# Side Chains at a Nanobody Interface

The target is a PAS domain-containing protein from Gammaproteobacteria.

Target sequence: MTDQDTVYRRDEKSKRILVVDDNTDAVESLALLLELEGHDVRTALDGPAALELASDFRPEAVLLDIGLPGMDGYEVARRLRDRPETREALIIAITGYGQLEDRALTKAAGFNHHLVKPVDPEELGALLT

Starting nanobody, numbered sequentially along the chain: QVQLQESGGGLVQAGGSLRLSCTTSGFTFKFYADSWFRQAPGEEREFVGAIGSELGSTDYADSVKGRFTISRDNAKNTFYLQMNSLKTEDTAVYYCAKVVQDTDGNPLSHTIYWGQGTQVTVSS

A model of the two together, with the target as the first chain:
Amino acid sequence: MTDQDTVYRRDEKSKRILVVDDNTDAVESLALLLELEGHDVRTALDGPAALELASDFRPEAVLLDIGLPGMDGYEVARRLRDRPETREALIIAITGYGQLEDRALTKAAGFNHHLVKPVDPEELGALLT
Amino acid sequence: QVQLQESGGGLVQAGGSLRLSCTTSGFTFKFYADSWFRQAPGEEREFVGAIGSELGSTDYADSVKGRFTISRDNAKNTFYLQMNSLKTEDTAVYYCAKVVQDTDGNPLSHTIYWGQGTQVTVSS
Repeated sequence: MTDQDTVYRRDEKSKRILVVDDNTDAVESLALLLELEGHDVRTALDGPAALELASDFRPEAVLLDIGLPGMDGYEVARRLRDRPETREALIIAITGYGQLEDRALTKAAGFNHHLVKPVDPEELGALLT
Repeated sequence: QVQLQESGGGLVQAGGSLRLSCTTSGFTFKFYADSWFRQAPGEEREFVGAIGSELGSTDYADSVKGRFTISRDNAKNTFYLQMNSLKTEDTAVYYCAKVVQDTDGNPLSHTIYWGQGTQVTVSS
């Protein structure tokens, strides 16, 4: 295995990931999992903090709890899609049991995918590749 | 005024195909999903699939993945549900909908514009 092959595989697999959830334990647990996989992870506990971090961090992926208090995850996703620096980001919704329209709302807001809590690490890993 | 009208429903044999259309008018929102829902007799209405306005990415209920496809023709203000390999379990009234994420500052604000529904019956 050459150093060049190793570097390209690591670079292609490593992503800047923003994790947004108002539950401190949930966000820290998910961030630890992703860091162990080699990603560069930042966390936010609410929508405004997430949007502020995203401006400088320029996440390649955003894992976003829909049920944030105040500015909910739908609004956060819309604002990320409106900004050039995050318009192309992979945005994954994280939801509890949803209402009839939740799947359509996630598409309307510009989410690429959604995952139901609790998050399955294998399913998440597959979406990030 | 936003209006949606389904067409293309009917009776079809199991294993067959059917294409539903939803023609819309009066719609000017940026963030929305063109969506299909269905309701079988005695059941709650359920999500079938949606295609988002920004990415054109899709989501489908597990029960229809690989068999149903949503597409749209923005020039005709029409979106579609192509249903292949139909099963008797797909028998339902199908509703098209535009699901809109409102920008009025309310974090949970959304609006759903529903069609009137079209019957799909799959016979064995």

All structures and outcomes here are computed predictions, and none has been confirmed by experiment.

## CDR1 and CDR3

Does predicted binding survive F31W intact?

Result: Yes, and it improves. With Phe31 in CDR1, the nanobody has no reliably modelled position on the target. Trp31 rests against target Arg78, Arg81 and Ala109, probably because its broader ring offers more surface to the arginine side chains. This variant becomes the current lead.

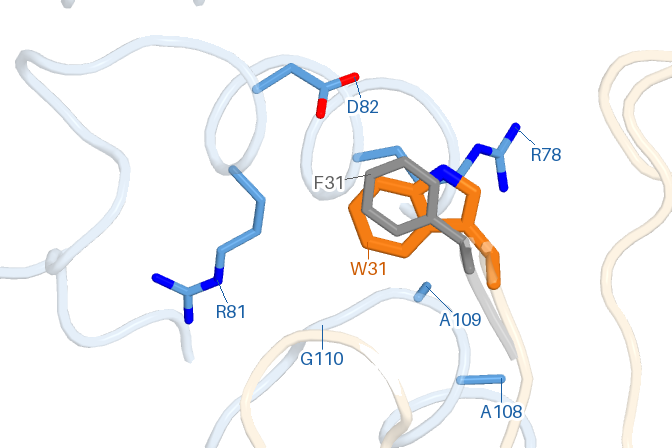
F31W, with the old side chain gray, the new one orange and target residues, including Arg78, Arg81 and Ala109, blue. The close-ups each come from a single predicted structure, whose polar contacts are dashed; the text goes by what most predictions agree on, which may be fewer bonds.

Is the Q101I variant predicted to be the better binder?

Result: Yes, it is. Gln101 in CDR3 only grazes target Tyr74, Arg78, Leu105 and Ala108, whereas Ile101 settles onto Leu105, Ala108 and Ala109, a nonpolar patch that plausibly prefers hydrocarbon to an amide. Binder Arg45 and Trp114 also gain contact with target Leu100, while binder Leu108 leaves target Tyr74. The mutation is kept.

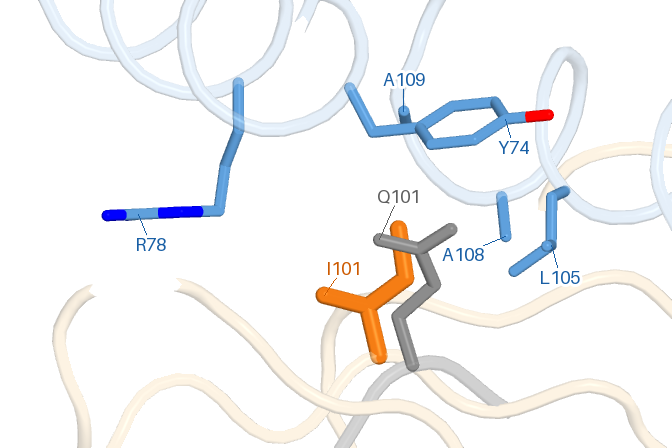
Q101I beside target Leu105, Ala108 and Ala109.

Would you expect L108Q to hold the target more firmly than the current lead does?

Result: No, far less firmly, by prediction. Binder Leu108 merely brushes target Glu75, yet glutamine leaves no dependable binding arrangement. So light a contact does not explain so large a loss.

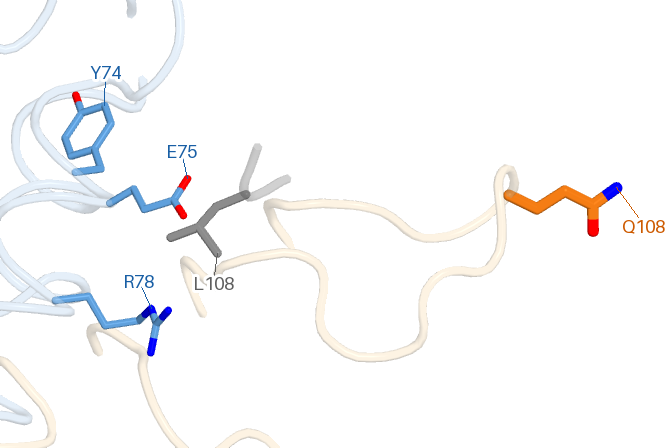
L108Q laid onto the earlier design's pose, near target Tyr74, Glu75 and Arg78.

Is modelled complex formation favoured or disfavoured by T103I?

Result: Disfavoured. Thr103 in CDR3 lies against target Arg78, which Ile103 hardly reaches. The smaller, polar threonine may fit better beside this charged residue.

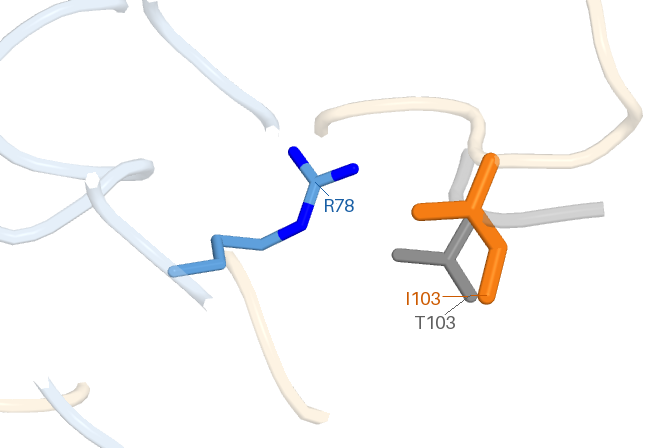
T103I at target Arg78, with the old binder laid onto the new pose.

Does computed binding come through W31D intact?

Result: No, it weakens. The binder gives up the packing of Trp31 against target Arg78, Arg81 and Ala109, and shifts, with Asp31 forming a salt bridge to target Arg103. Binder Leu55 also loses target Arg81 and Gly110. The original patch, despite its arginines, seems to prefer a broad ring to an opposite charge.

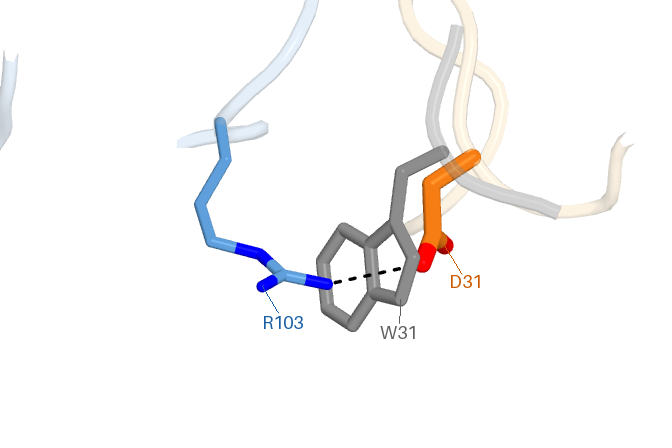
W31D at target Arg103, with the old binder laid onto the new pose.

Is H110F predicted to make a better binder?

Result: No, a far worse one. His110 in CDR3 hydrogen-bonds to target Glu101 and leans on Leu105; with phenylalanine, the nanobody cannot be placed with confidence. A ring alone appears insufficient, perhaps because this position also needs a polar group.

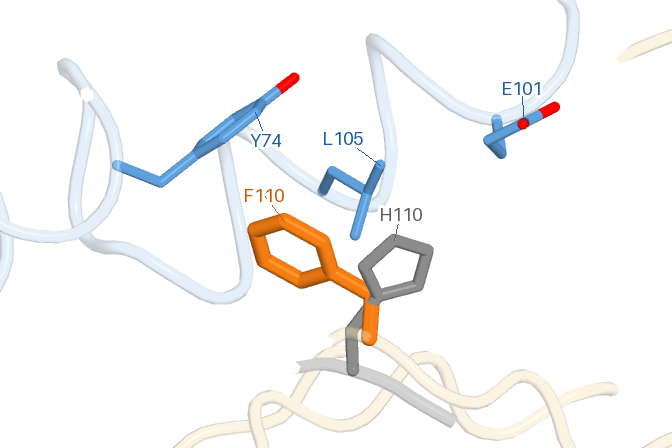
H110F among target Tyr74, Glu101 and Leu105.

## Across the three loops

What do you think: is the target held more firmly after S57E?

Result: No, predicted binding is far weaker. Ser57 in CDR2 hydrogen-bonds to target Lys107. Glutamate might seem a natural partner for lysine, but it bonds to target Asn112 instead, suggesting that it is too long to reproduce the serine's geometry.

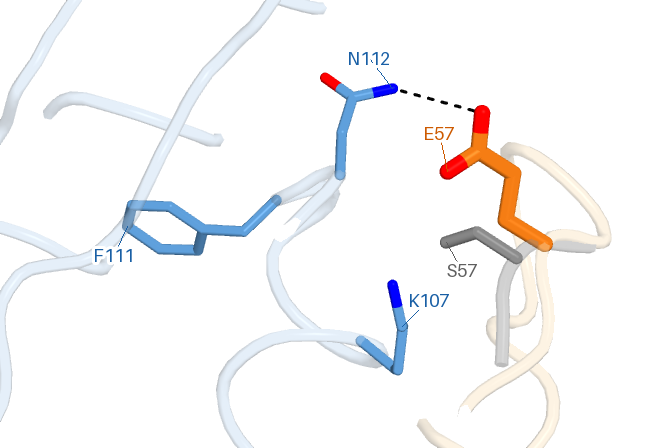
S57E near target Lys107, Phe111 and Asn112.

Does S35Y favour or disfavour the predicted complex?

Result: It strongly disfavours it. Ser35 in CDR1 sits just within reach of target Ala104, and with tyrosine no convincing complex emerges. There is probably too little room for a large side chain.

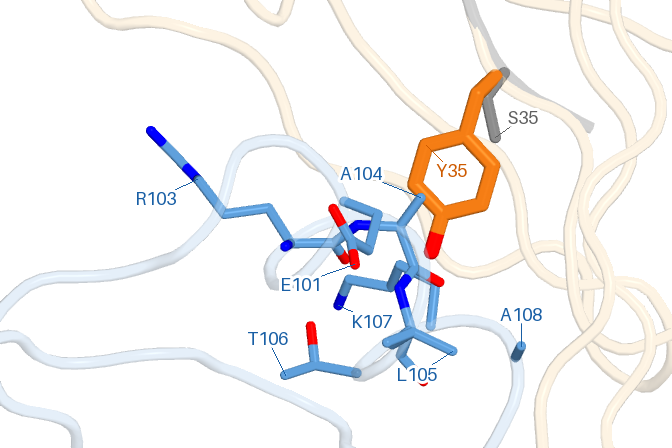
S35Y laid onto the earlier design's pose, facing target Ala104 and its neighbours.

Is binding expected to survive N106T?

Result: Yes, about unchanged. Asn106 in CDR3 has no consistent contact with the target, and Thr106 only skims target Arg79. Neither appears to contribute much, and the current lead keeps asparagine.

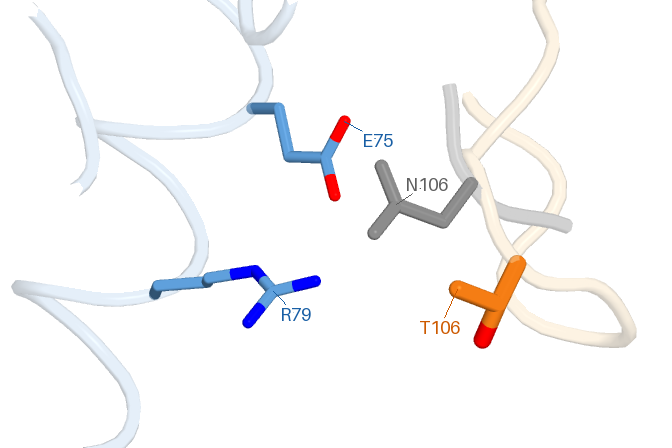
N106T near target Glu75 and Arg79.

Is the S57A variant the better binder in the prediction?

Result: No, it is far worse. Alanine removes the hydroxyl through which binder Ser57 bonds to target Lys107, and the nanobody's placement becomes uncertain. Since both a longer and a smaller replacement fail, that hydrogen bond likely matters.

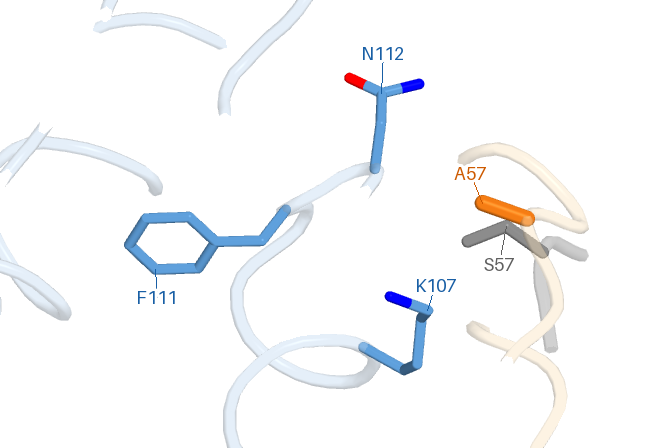
S57A near target Lys107, Phe111 and Asn112.

I wonder whether you expect a firmer hold on the target with E54I?

Result: Yes, the modelled hold is firmer. Glu54 in CDR2 finds no lasting partner, while Ile54 lightly touches target Ala108 and Gly110. These faint contacts hardly explain the gain, though shedding an unpaired charge may help. E54I joins the current lead.

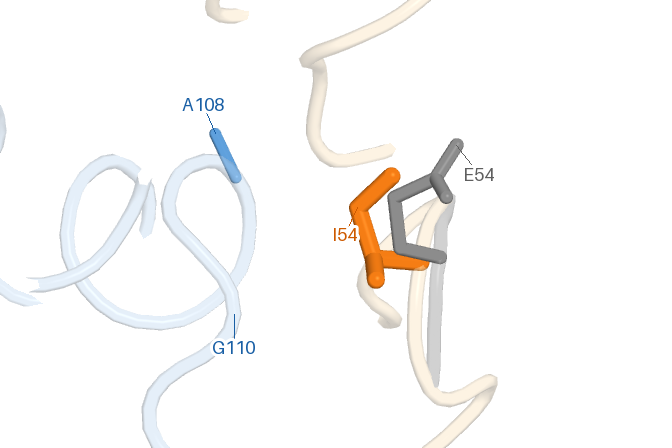
E54I beside target Ala108 and Gly110.

Is computed complex formation helped or hindered by L55D?

Result: Hindered. Leu55 in CDR2 nestles against target Arg81, Gly110 and Asn112. Asp55 loses the arginine and scarcely meets the other two, and binder His110 loses its packing against target Tyr74. As at binder position 31, a short acid seems a poor substitute for nonpolar surface, even near an arginine.

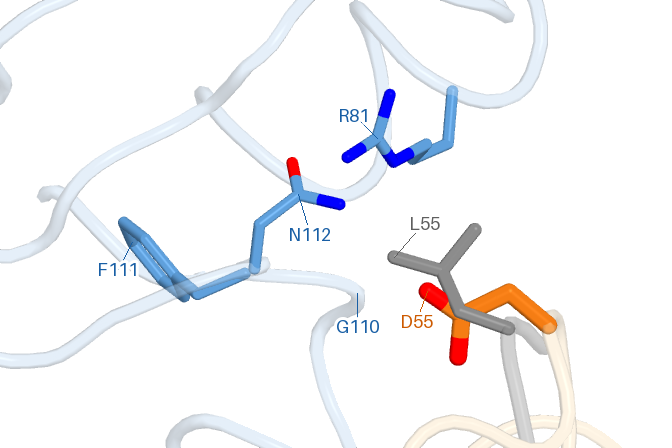
L55D among target Arg81, Gly110 and Asn112.

Does predicted binding withstand S35L?

Result: No, it weakens greatly. Binder Leu35 presses on target Ala104, which serine only grazed, but binder Ala33 and Phe47 both lose that alanine. Phe47 now meets target Leu100, while binder Arg45 loses it. Together with S35Y, this suggests that bulk here disrupts the surrounding fit.

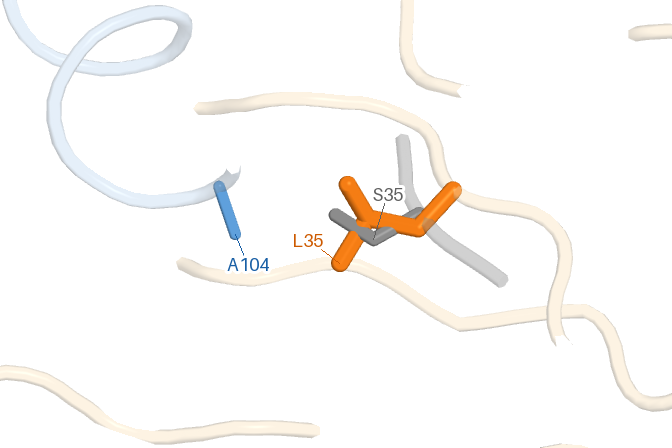
S35L facing target Ala104.

Is H110Y predicted to bind better than the current lead?

Result: No, comparably. In the current lead, binder His110 rests on target Tyr74 and Leu105. Tyr110 retains both and adds packing and a hydrogen bond with target Asp72, to no clear benefit. Its hydroxyl may supply the polarity that phenylalanine lacks, although that variant comes from an earlier lead. Histidine stays.

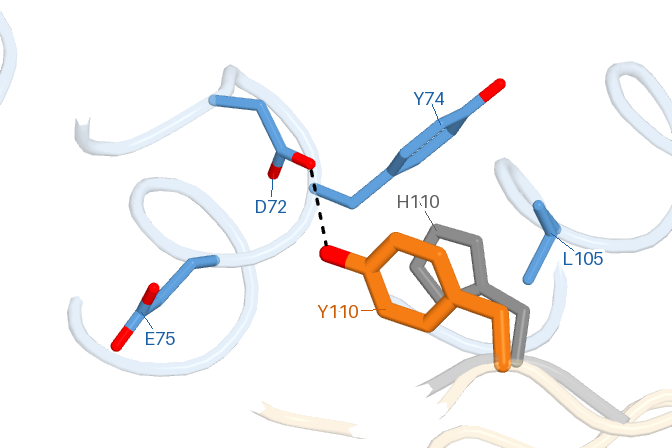
H110Y among target Asp72, Tyr74 and Leu105.

Would you say D59E leaves the target more firmly bound?

Result: No, less firmly, as modelled. Asp59 in CDR2 forms a salt bridge with target Arg103 and lies against Lys107. Glu59 keeps both interactions and adds packing against Arg103, but binder His110 loses target Tyr74. The extra methylene may nudge the nanobody enough to loosen contact elsewhere, and aspartate is retained.

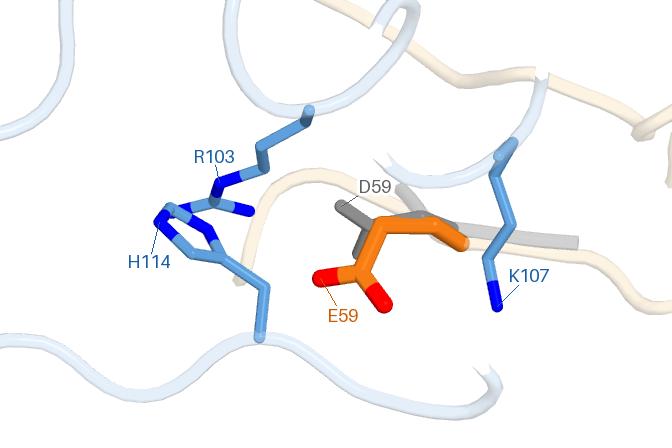
D59E near target Arg103, Lys107 and His114.

## The whole interface

The best design carries F31W/E54I/Q101I. It is predicted to bind far better than the start, with moderate confidence in the modelled interface.

Final sequence: QVQLQESGGGLVQAGGSLRLSCTTSGFTFKWYADSWFRQAPGEEREFVGAIGSILGSTDYADSVKGRFTISRDNAKNTFYLQMNSLKTEDTAVYYCAKVVIDTDGNPLSHTIYWGQGTQVTVSS

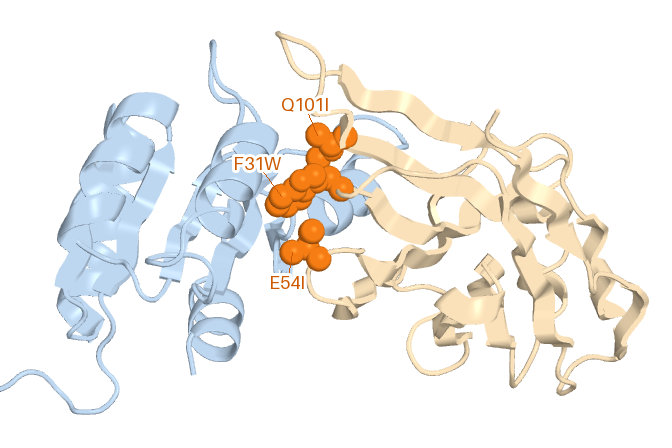
The final complex, with the target pale blue, the binder pale orange and the F31W/E54I/Q101I side chains as orange spheres.

What, then, does this target want from a binder? The predictions favour a broad aromatic ring at binder position 31, against target Arg78 and Arg81, and aliphatic side chains at binder positions 54, 55 and 101, around target Leu105 to Asn112. In CDR3 they favour Thr103 and Leu108, both against target Arg78 in the final model, and a ring with a polar group at position 110. Framework residues Phe37, Arg45 and Trp114 gather around target Leu100, though no variant tests them.

The polar contacts appear to depend on reach, with binder Ser57 preferred at target Lys107 and binder Asp59 at target Arg103. The predictions argue against lengthening either, removing the serine's hydroxyl, adding bulk at binder position 35, or trading the packing at binder positions 31 and 55 for an acid simply because an arginine is nearby.